Reading a nanobody interface on a Microviridae protein

The target is a nonstructural protein from unclassified Microviridae, or possibly one domain of it: MKLSIFVVKDRATDVFGQPMFLVSSGQAVRSFTDEINRQAEDNQLYRHPDDFDLYELGEFENEEGSFTTFAPRLVTRGKDVSLTFIGKN

The starting binder is a nanobody: QLQLVESGGGLVQPGGSLRLSCEASGSWDSILNTAWYRQAPGKQRELVAWISSSGRISYADSVKGRFTISRDNAKNTVYLQMNSLRPEDTAIYYCAAKSYEDYSVSWHWGKGTPVTVSS

Predicted starting complex, target first:
């Protein structure tokens, strides 16, 4: 089975976070969207959604133990999935 | 593709209850979250409550304890149960959903359902 590889980039520090291995970009976008909208004082994604973007890096085949990677591909931006940002004009 | 239709609005006395429904047609499984917004005359639209497809829920402070958001996957519907209604809850209530299809995030709005809380 192939799993897709996703990371969140912090644009303020120019650093990618830990990889997530998921079956689809839909799962990745759901997880990212939930975290962007999780209101908490220690949640930088919620406080600064415009600093965080979701990228895809490639695939992992879990039966062969092999990676296929490519240059980071933008999936969605944090500001585009924030409910509070969308609600402001 | 994804369309949202609100229902359940109307005129109600203070202290009364209403249940708003937001029925989705189209790609229910593409929905990331569904939210209720409201806009009173002369005011900015404000977020009231939201529910994610993973079951996370949040409420605006002004409605906590009085409003309950829920989801029914069998009916492709999100509800807003509004209890202990006050005149300041008078607004047009909009259902909105963020979806992800074809590698694109998109925002979908219903046409709104009016709620009037008045003696």
């Amino acid at each position: 089975m192939k799993l897709s590889i996703f990371v969140v980039k912090d644009r303020a520090t120019d650093v990618f976070g830990q990889p997530m291995f998921l079956v689809s970009s839909g799962q990745a976008v759901r997880s990212f969207t939930d975290e962007i909208n999780r209101q908490a004082e220690d949640n930088q994604l919620y406080r600064h959604p415009d600093d965080f973007d979701l990228y895809e890096l490639g695939e992992f085949e879990n039966e062969e133990g092999s990676f296929t990677t490519f240059a980071p591909r933008l999936v969605t931006r944090g500001k585009d999935v924030s409910l509070t940002f969308i609600g402001k004009n | 593709q994804l369309q949202l239709v609100e229902s359940g609005g109307g005129l109600v006395q203070p202290g009364g209850s209403l249940r708003l429904s937001c029925e989705a047609s189209g790609s229910w499984d593409s929905i990331l979250n569904t939210a209720w917004y409201r806009q009173a005359p002369g005011k900015q639209r404000e977020l009231v409550a939201w529910i994610s497809s993973s079951g996370r829920i949040s409420y605006a402070d002004s409605v906590k304890g009085r409003f309950t958001i829920s989801r029914d996957n069998a009916k492709n519907t999100v509800y807003l149960q509004m209890n202990s209604l006050r005149p300041e809850d008078t607004a047009i209530y909009y259902c909105a959903a963020k979806s992800y299809e074809d590698y694109s995030v998109s925002w979908h709005w219903g046409k709104g359902t009016p709620v009037t809380v008045s003696s």

The site includes a helical stretch of the target from Ser25 to Asn37 and a largely hydrophobic patch around its Val81, Leu83 and Ile86. Residues are numbered sequentially along each chain, not by an antibody scheme. All structures and binding effects here are computed predictions, not measurements. Each step edits the incumbent, the best design so far.

The first step puts isoleucine in place of Asp29, aspartate in place of Asn33 and asparagine in place of Tyr100. The old residues meet, respectively, the target's Arg30, its Leu83, and its Ser25, Gly26 and Val29. The claim is that this binds better: agree or disagree? Disagree; it is predicted to bind worse and is dropped. The variant cannot be placed reliably on the target, so no single edit takes the blame.

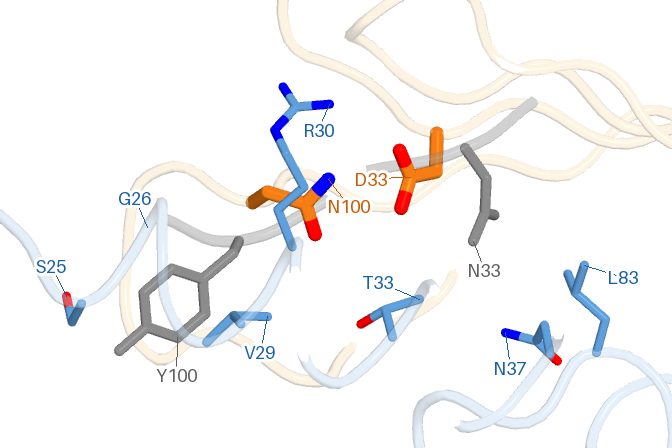
Asparagine in place of Tyr100 and aspartate in place of Asn33 near target Ser25, Val29 and Leu83, with old side chains gray, new ones orange and target residues blue. These views use one predicted model apiece and draw its polar contacts as dashes; only those that persist from model to model count as bonds in the text.

In the binder's CDR3 loop, Trp107 rests against target Leu83 and Ile86. Weaker or stronger with serine in its place? Far stronger, by prediction, and this becomes the incumbent. Serine makes no lasting contact, but the binder's Ala35 and Leu47 now reach target Leu83. The bulky ring probably kept the nanobody from settling onto that patch.

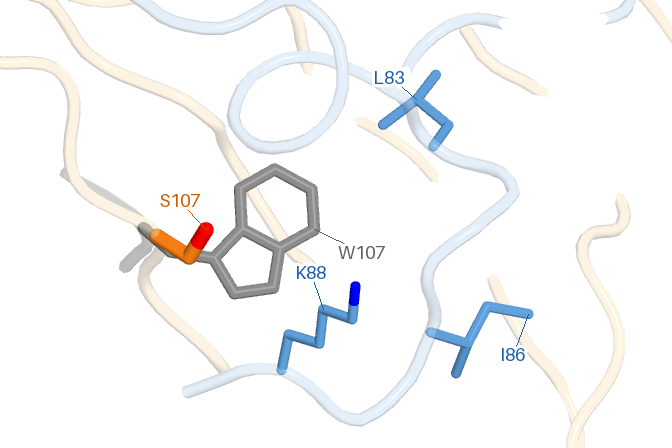
Serine in place of Trp107, beside target Leu83 and Ile86.

Would glutamate in place of Ser104, a CDR3 residue with no stable target contact, weaken binding or strengthen it? Probably neither; the predictions are roughly equal, and the incumbent stays. Glutamate finds no partner either.

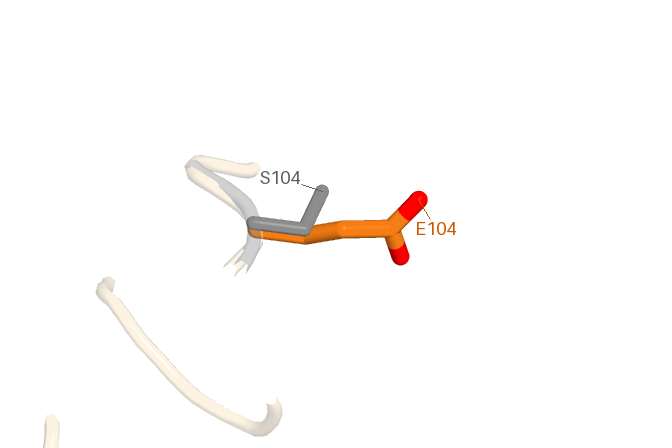
Glutamate in place of Ser104, with no target residue close enough to draw.

Asp29, in CDR1, only grazes target Arg30. Serine in its place makes a better binder: agree or disagree? Disagree; the computed result is about equal, so aspartate remains. Serine is just as peripheral, suggesting that the charge matters little here.

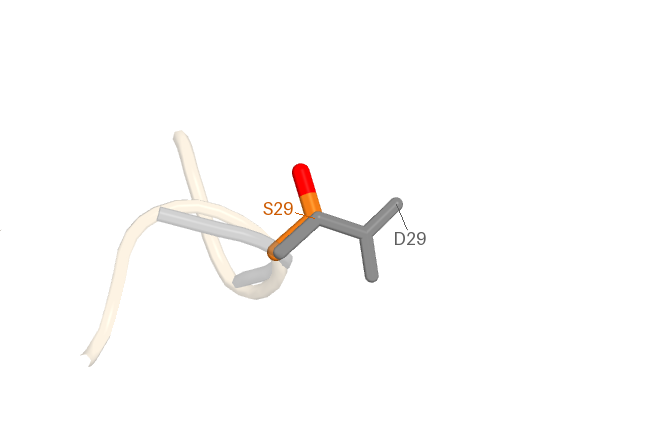
Serine in place of Asp29, with no target residue in view.

Lys98, in CDR3, hydrogen-bonds to the backbone of target Asp80 and leans on target Val81 and Leu83. Weaker or stronger with isoleucine in its place? Stronger, the prediction says, and the edit is kept. Isoleucine gives up the hydrogen bond but touches target Val81, Leu83 and Ile86, while the binder's Tyr37 and Trp109 reach target Gly87. A compact nonpolar side chain likely suits this greasy surface better than a charged one.

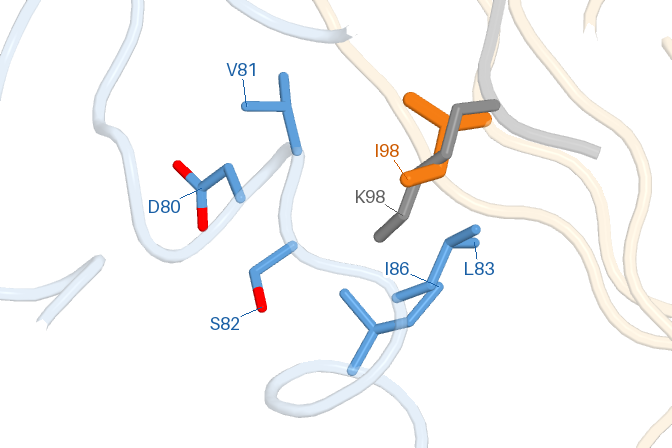
Isoleucine in place of Lys98, among target Asp80, Val81, Leu83 and Ile86.

Arg56, in CDR2, forms a salt bridge with target Asp34. Would serine in its place bind more weakly or more strongly? Probably neither; it is modelled as about level, and arginine stays. Serine loses touch with the target, but the binder's Asn33 and Trp50 gain hydrogen bonds to target Asn37, which may compensate.

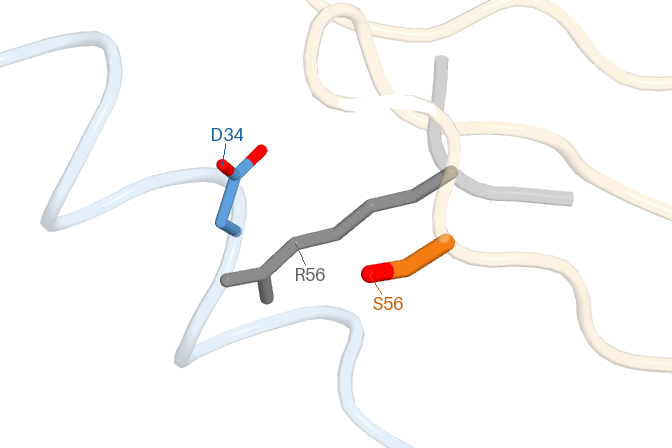
Serine in place of Arg56, near target Asp34.

The next step tries tyrosine in place of Ile98, which sits against target Val81, Leu83 and Ile86. Do you agree that this improves binding? The prediction disagrees; it binds worse, and isoleucine stays. Tyrosine keeps those neighbors, adds target Asp80 and hydrogen-bonds to the backbone of target Ser82. These contacts do not explain the loss, though the larger ring may fit less comfortably.

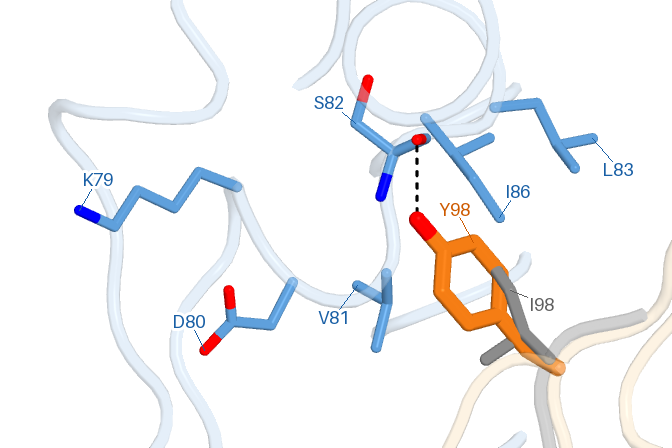
Tyrosine in place of Ile98, with target Asp80, Val81, Ser82, Leu83 and Ile86.

Tyr100, in CDR3, hydrogen-bonds to target Ser25 and lies across target Ser25, Gly26 and Val29. Weaker or stronger with glutamine in its place? Weaker, as computed, so tyrosine is retained. Glutamine touches only target Val29. A flat ring probably covers the helix at its glycine in a way that a flexible chain cannot.

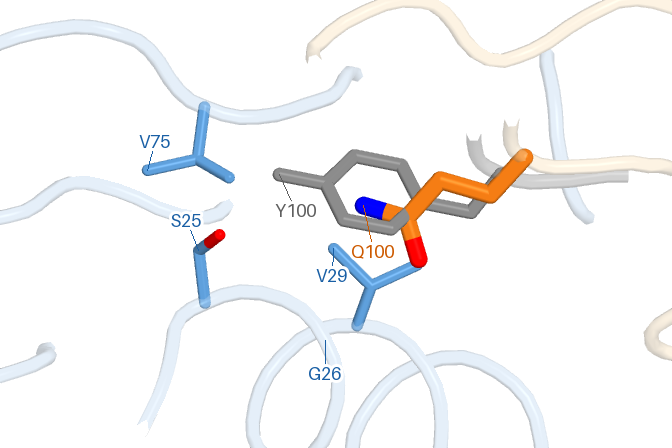
Glutamine in place of Tyr100, by target Ser25, Gly26 and Val29.

Would tyrosine in place of Ser54, a CDR2 residue that brushes target Arg30 and Asp34, loosen or tighten binding? Probably neither; the expected strength is similar, and the incumbent holds. Tyrosine lies against both and hydrogen-bonds to the aspartate, but the binder's Leu32 and Ser53 lose contacts on the same helix, perhaps cancelling the gain.

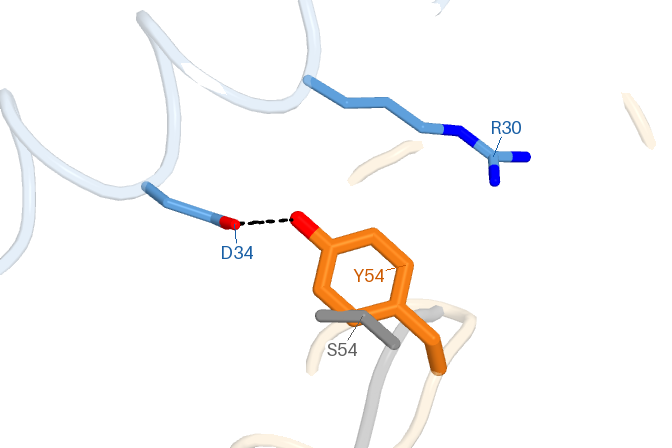
Tyrosine in place of Ser54, next to target Arg30 and Asp34.

Now take isoleucine in place of Asn33, glutamine in place of Trp50 and glycine in place of Tyr103, one edit in each CDR. Asn33 touches target Leu83, Trp50 touches target Asn37 and Leu83, and Tyr103 skims target Ser25. A better binder: agree or disagree? Agree; it is predicted to bind better, and all three edits go forward. Ile33 spans target Thr33, Asn37 and Leu83. Gln50 still meets target Leu83 and hydrogen-bonds to the backbone of target Asn37, while Gly103 has no lasting contact. Bridging the two parts of the site may help, but the credit belongs to the set.

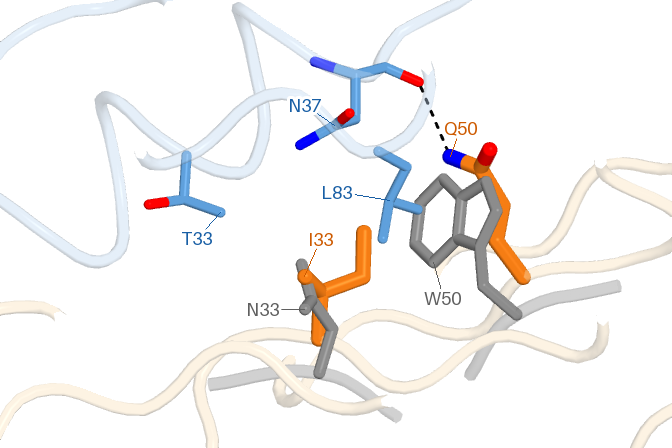
Isoleucine in place of Asn33 and glutamine in place of Trp50, with target Thr33, Asn37 and Leu83.

Another step puts phenylalanine in place of both Trp28 and Leu32 in CDR1, and tryptophan in place of Gln50. Trp28 has no regular target partner, Leu32 covers target Val29, Arg30 and Thr33, and Gln50 meets target Asn37 and Leu83. Weaker or stronger? Weaker in the prediction, so none is kept. Phe28 stays uninvolved, Phe32 trades target Thr33 for Gly26, and Trp50 lacks glutamine's backbone hydrogen bond. Either contact change could contribute.

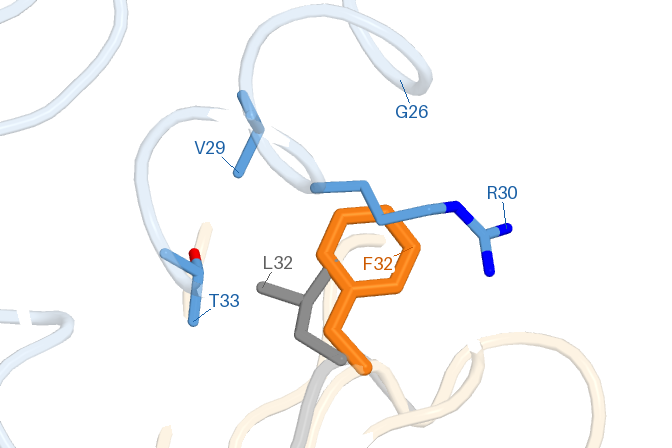
Phenylalanine in place of Leu32, against target Gly26, Val29, Arg30 and Thr33.

The binder's Arg56 now hydrogen-bonds to the target backbone at Asp34 and Asn37 and rests on target Arg38. Would lysine in its place be weaker or stronger? Probably neither; they compute as roughly equal, and arginine remains. Lysine simply touches target Asp34, but new hydrogen bonds from the binder's Gln50 and Ser58 to target Gln39 may make up the difference.

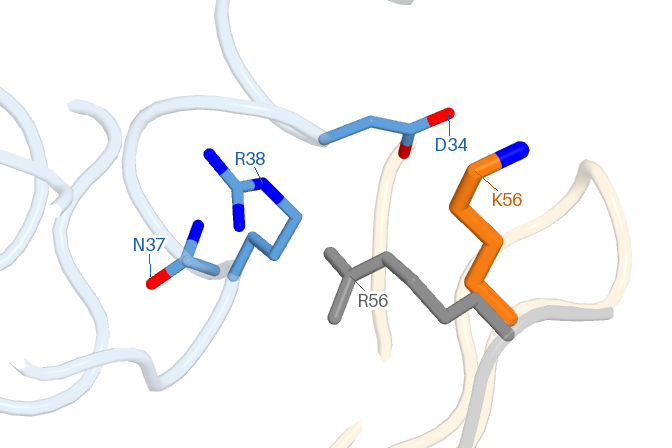
Lysine in place of Arg56, near target Asp34, Asn37 and Arg38.

Consider lysine in place of Ser52 and aspartate in place of Ser53 in CDR2, with isoleucine in place of Val105 in CDR3. Ser52 grazes target Asp34, Ser53 hydrogen-bonds to target Arg30, and Val105 contacts target Thr76, Asp80 and Val81. This beats the incumbent: agree or disagree? Disagree; predicted binding is far worse, and the set is dropped. Lys52 reaches target Asp34 and Asn37, Asp53 forms a salt bridge with target Arg30, and Ile105 adds target Val29. Yet the binder's Leu32 slips off target Val29 and Arg30, and Gln50 loses its backbone hydrogen bond. Larger side chains may be displacing useful neighbors.

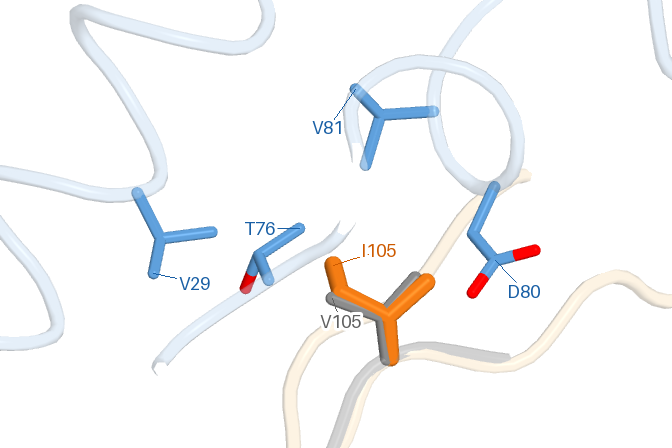
Isoleucine in place of Val105, among target Val29, Thr76, Asp80 and Val81.

Weaker or stronger with asparagine in place of Tyr59, a CDR2 residue that hardly reaches target Gln39? Neither, as modelled, and tyrosine stays. Asparagine is equally marginal, and the binder's Ser54 loses its hydrogen bond to target Asp34 at no evident cost.

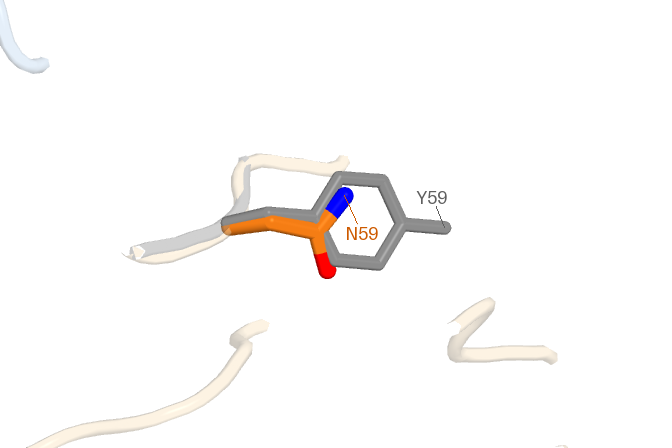
Asparagine in place of Tyr59, with no target residue near enough to show.

Next come tryptophan in place of Asp29, leucine in place of Tyr100 and phenylalanine in place of Ser107. Asp29 and Ser107 lightly brush target Arg30 and Ile86, respectively, while Tyr100 covers target Ser25, Gly26 and Val29. Would binding weaken or strengthen? It is expected to weaken greatly, so the incumbent stands. Trp29 finds no steady partner, Leu100 loses target Ser25, and Phe107 presses on target Ile86, while the binder's Leu32, Ile33 and Ser54 each lose a helix contact. The edits cannot be separated, but the result fits the earlier single edits at positions 100 and 107.

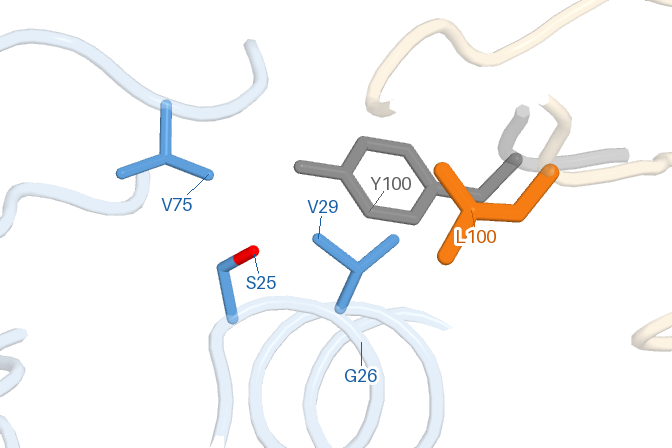
Leucine in place of Tyr100, by target Ser25, Gly26 and Val29.

Ser52 makes only glancing contact with target Asp34. Tyrosine in its place gives a better binder: agree or disagree? Disagree; it is computed to bind far worse, and serine stays. Tyrosine lies against target Asp34 and Asn37 and hydrogen-bonds to the latter's backbone, while the binder's Ser54 loses its bond to target Asp34. Both variants with a large residue at position 52 fare badly, suggesting there is little room.

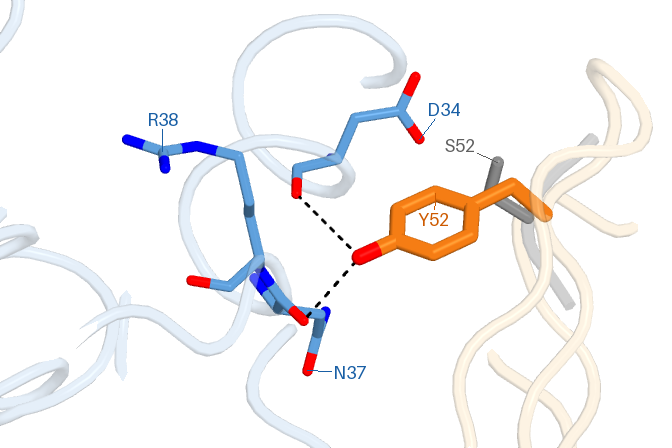
Tyrosine in place of Ser52, beside target Asp34, Asn37 and Arg38.

The best design overall, predicted to bind far better than the start, carries Ile33, Gln50, Ile98, Gly103 and Ser107: QLQLVESGGGLVQPGGSLRLSCEASGSWDSILITAWYRQAPGKQRELVAQISSSGRISYADSVKGRFTISRDNAKNTVYLQMNSLRPEDTAIYYCAAISYEDGSVSSHWGKGTPVTVSS

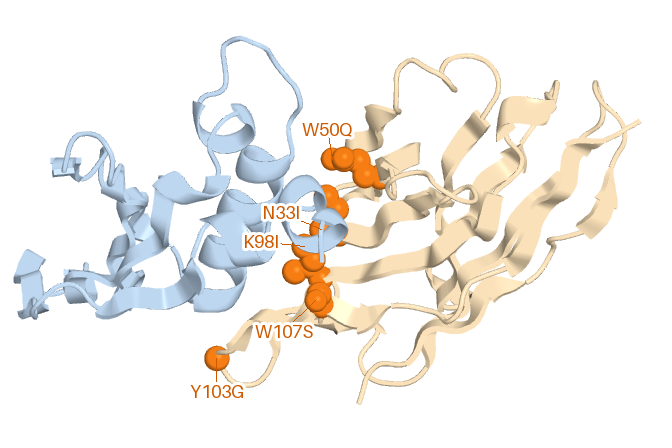
The final complex, with the target pale blue, the binder pale orange and side chains that differ from the start as orange spheres.

The predictions favor a binder that closes around target Leu83, using Ile33, Ala35, Tyr37, Leu47, Gln50 and Ile98. The clearest preferences on that side are a compact hydrophobic residue at binder position 98 and a small one at 107. Along the target's Ser25 to Asn37 helix, they favor tyrosine at binder position 100 and a small residue at 52. Leucine at 32, isoleucine at 33 and a hydrogen-bonding glutamine at 50 also appear suitable, though that evidence comes from combined edits.

Binder positions 29, 54, 56, 59 and 104 tolerate the single edits tried. The predictions argue against bulk at 52 or 107, lysine or tyrosine at 98, and giving up the tyrosine at 100. Here a side chain that touches more of the target can still lower predicted binding, so judge each edit by what happens to its neighbors too.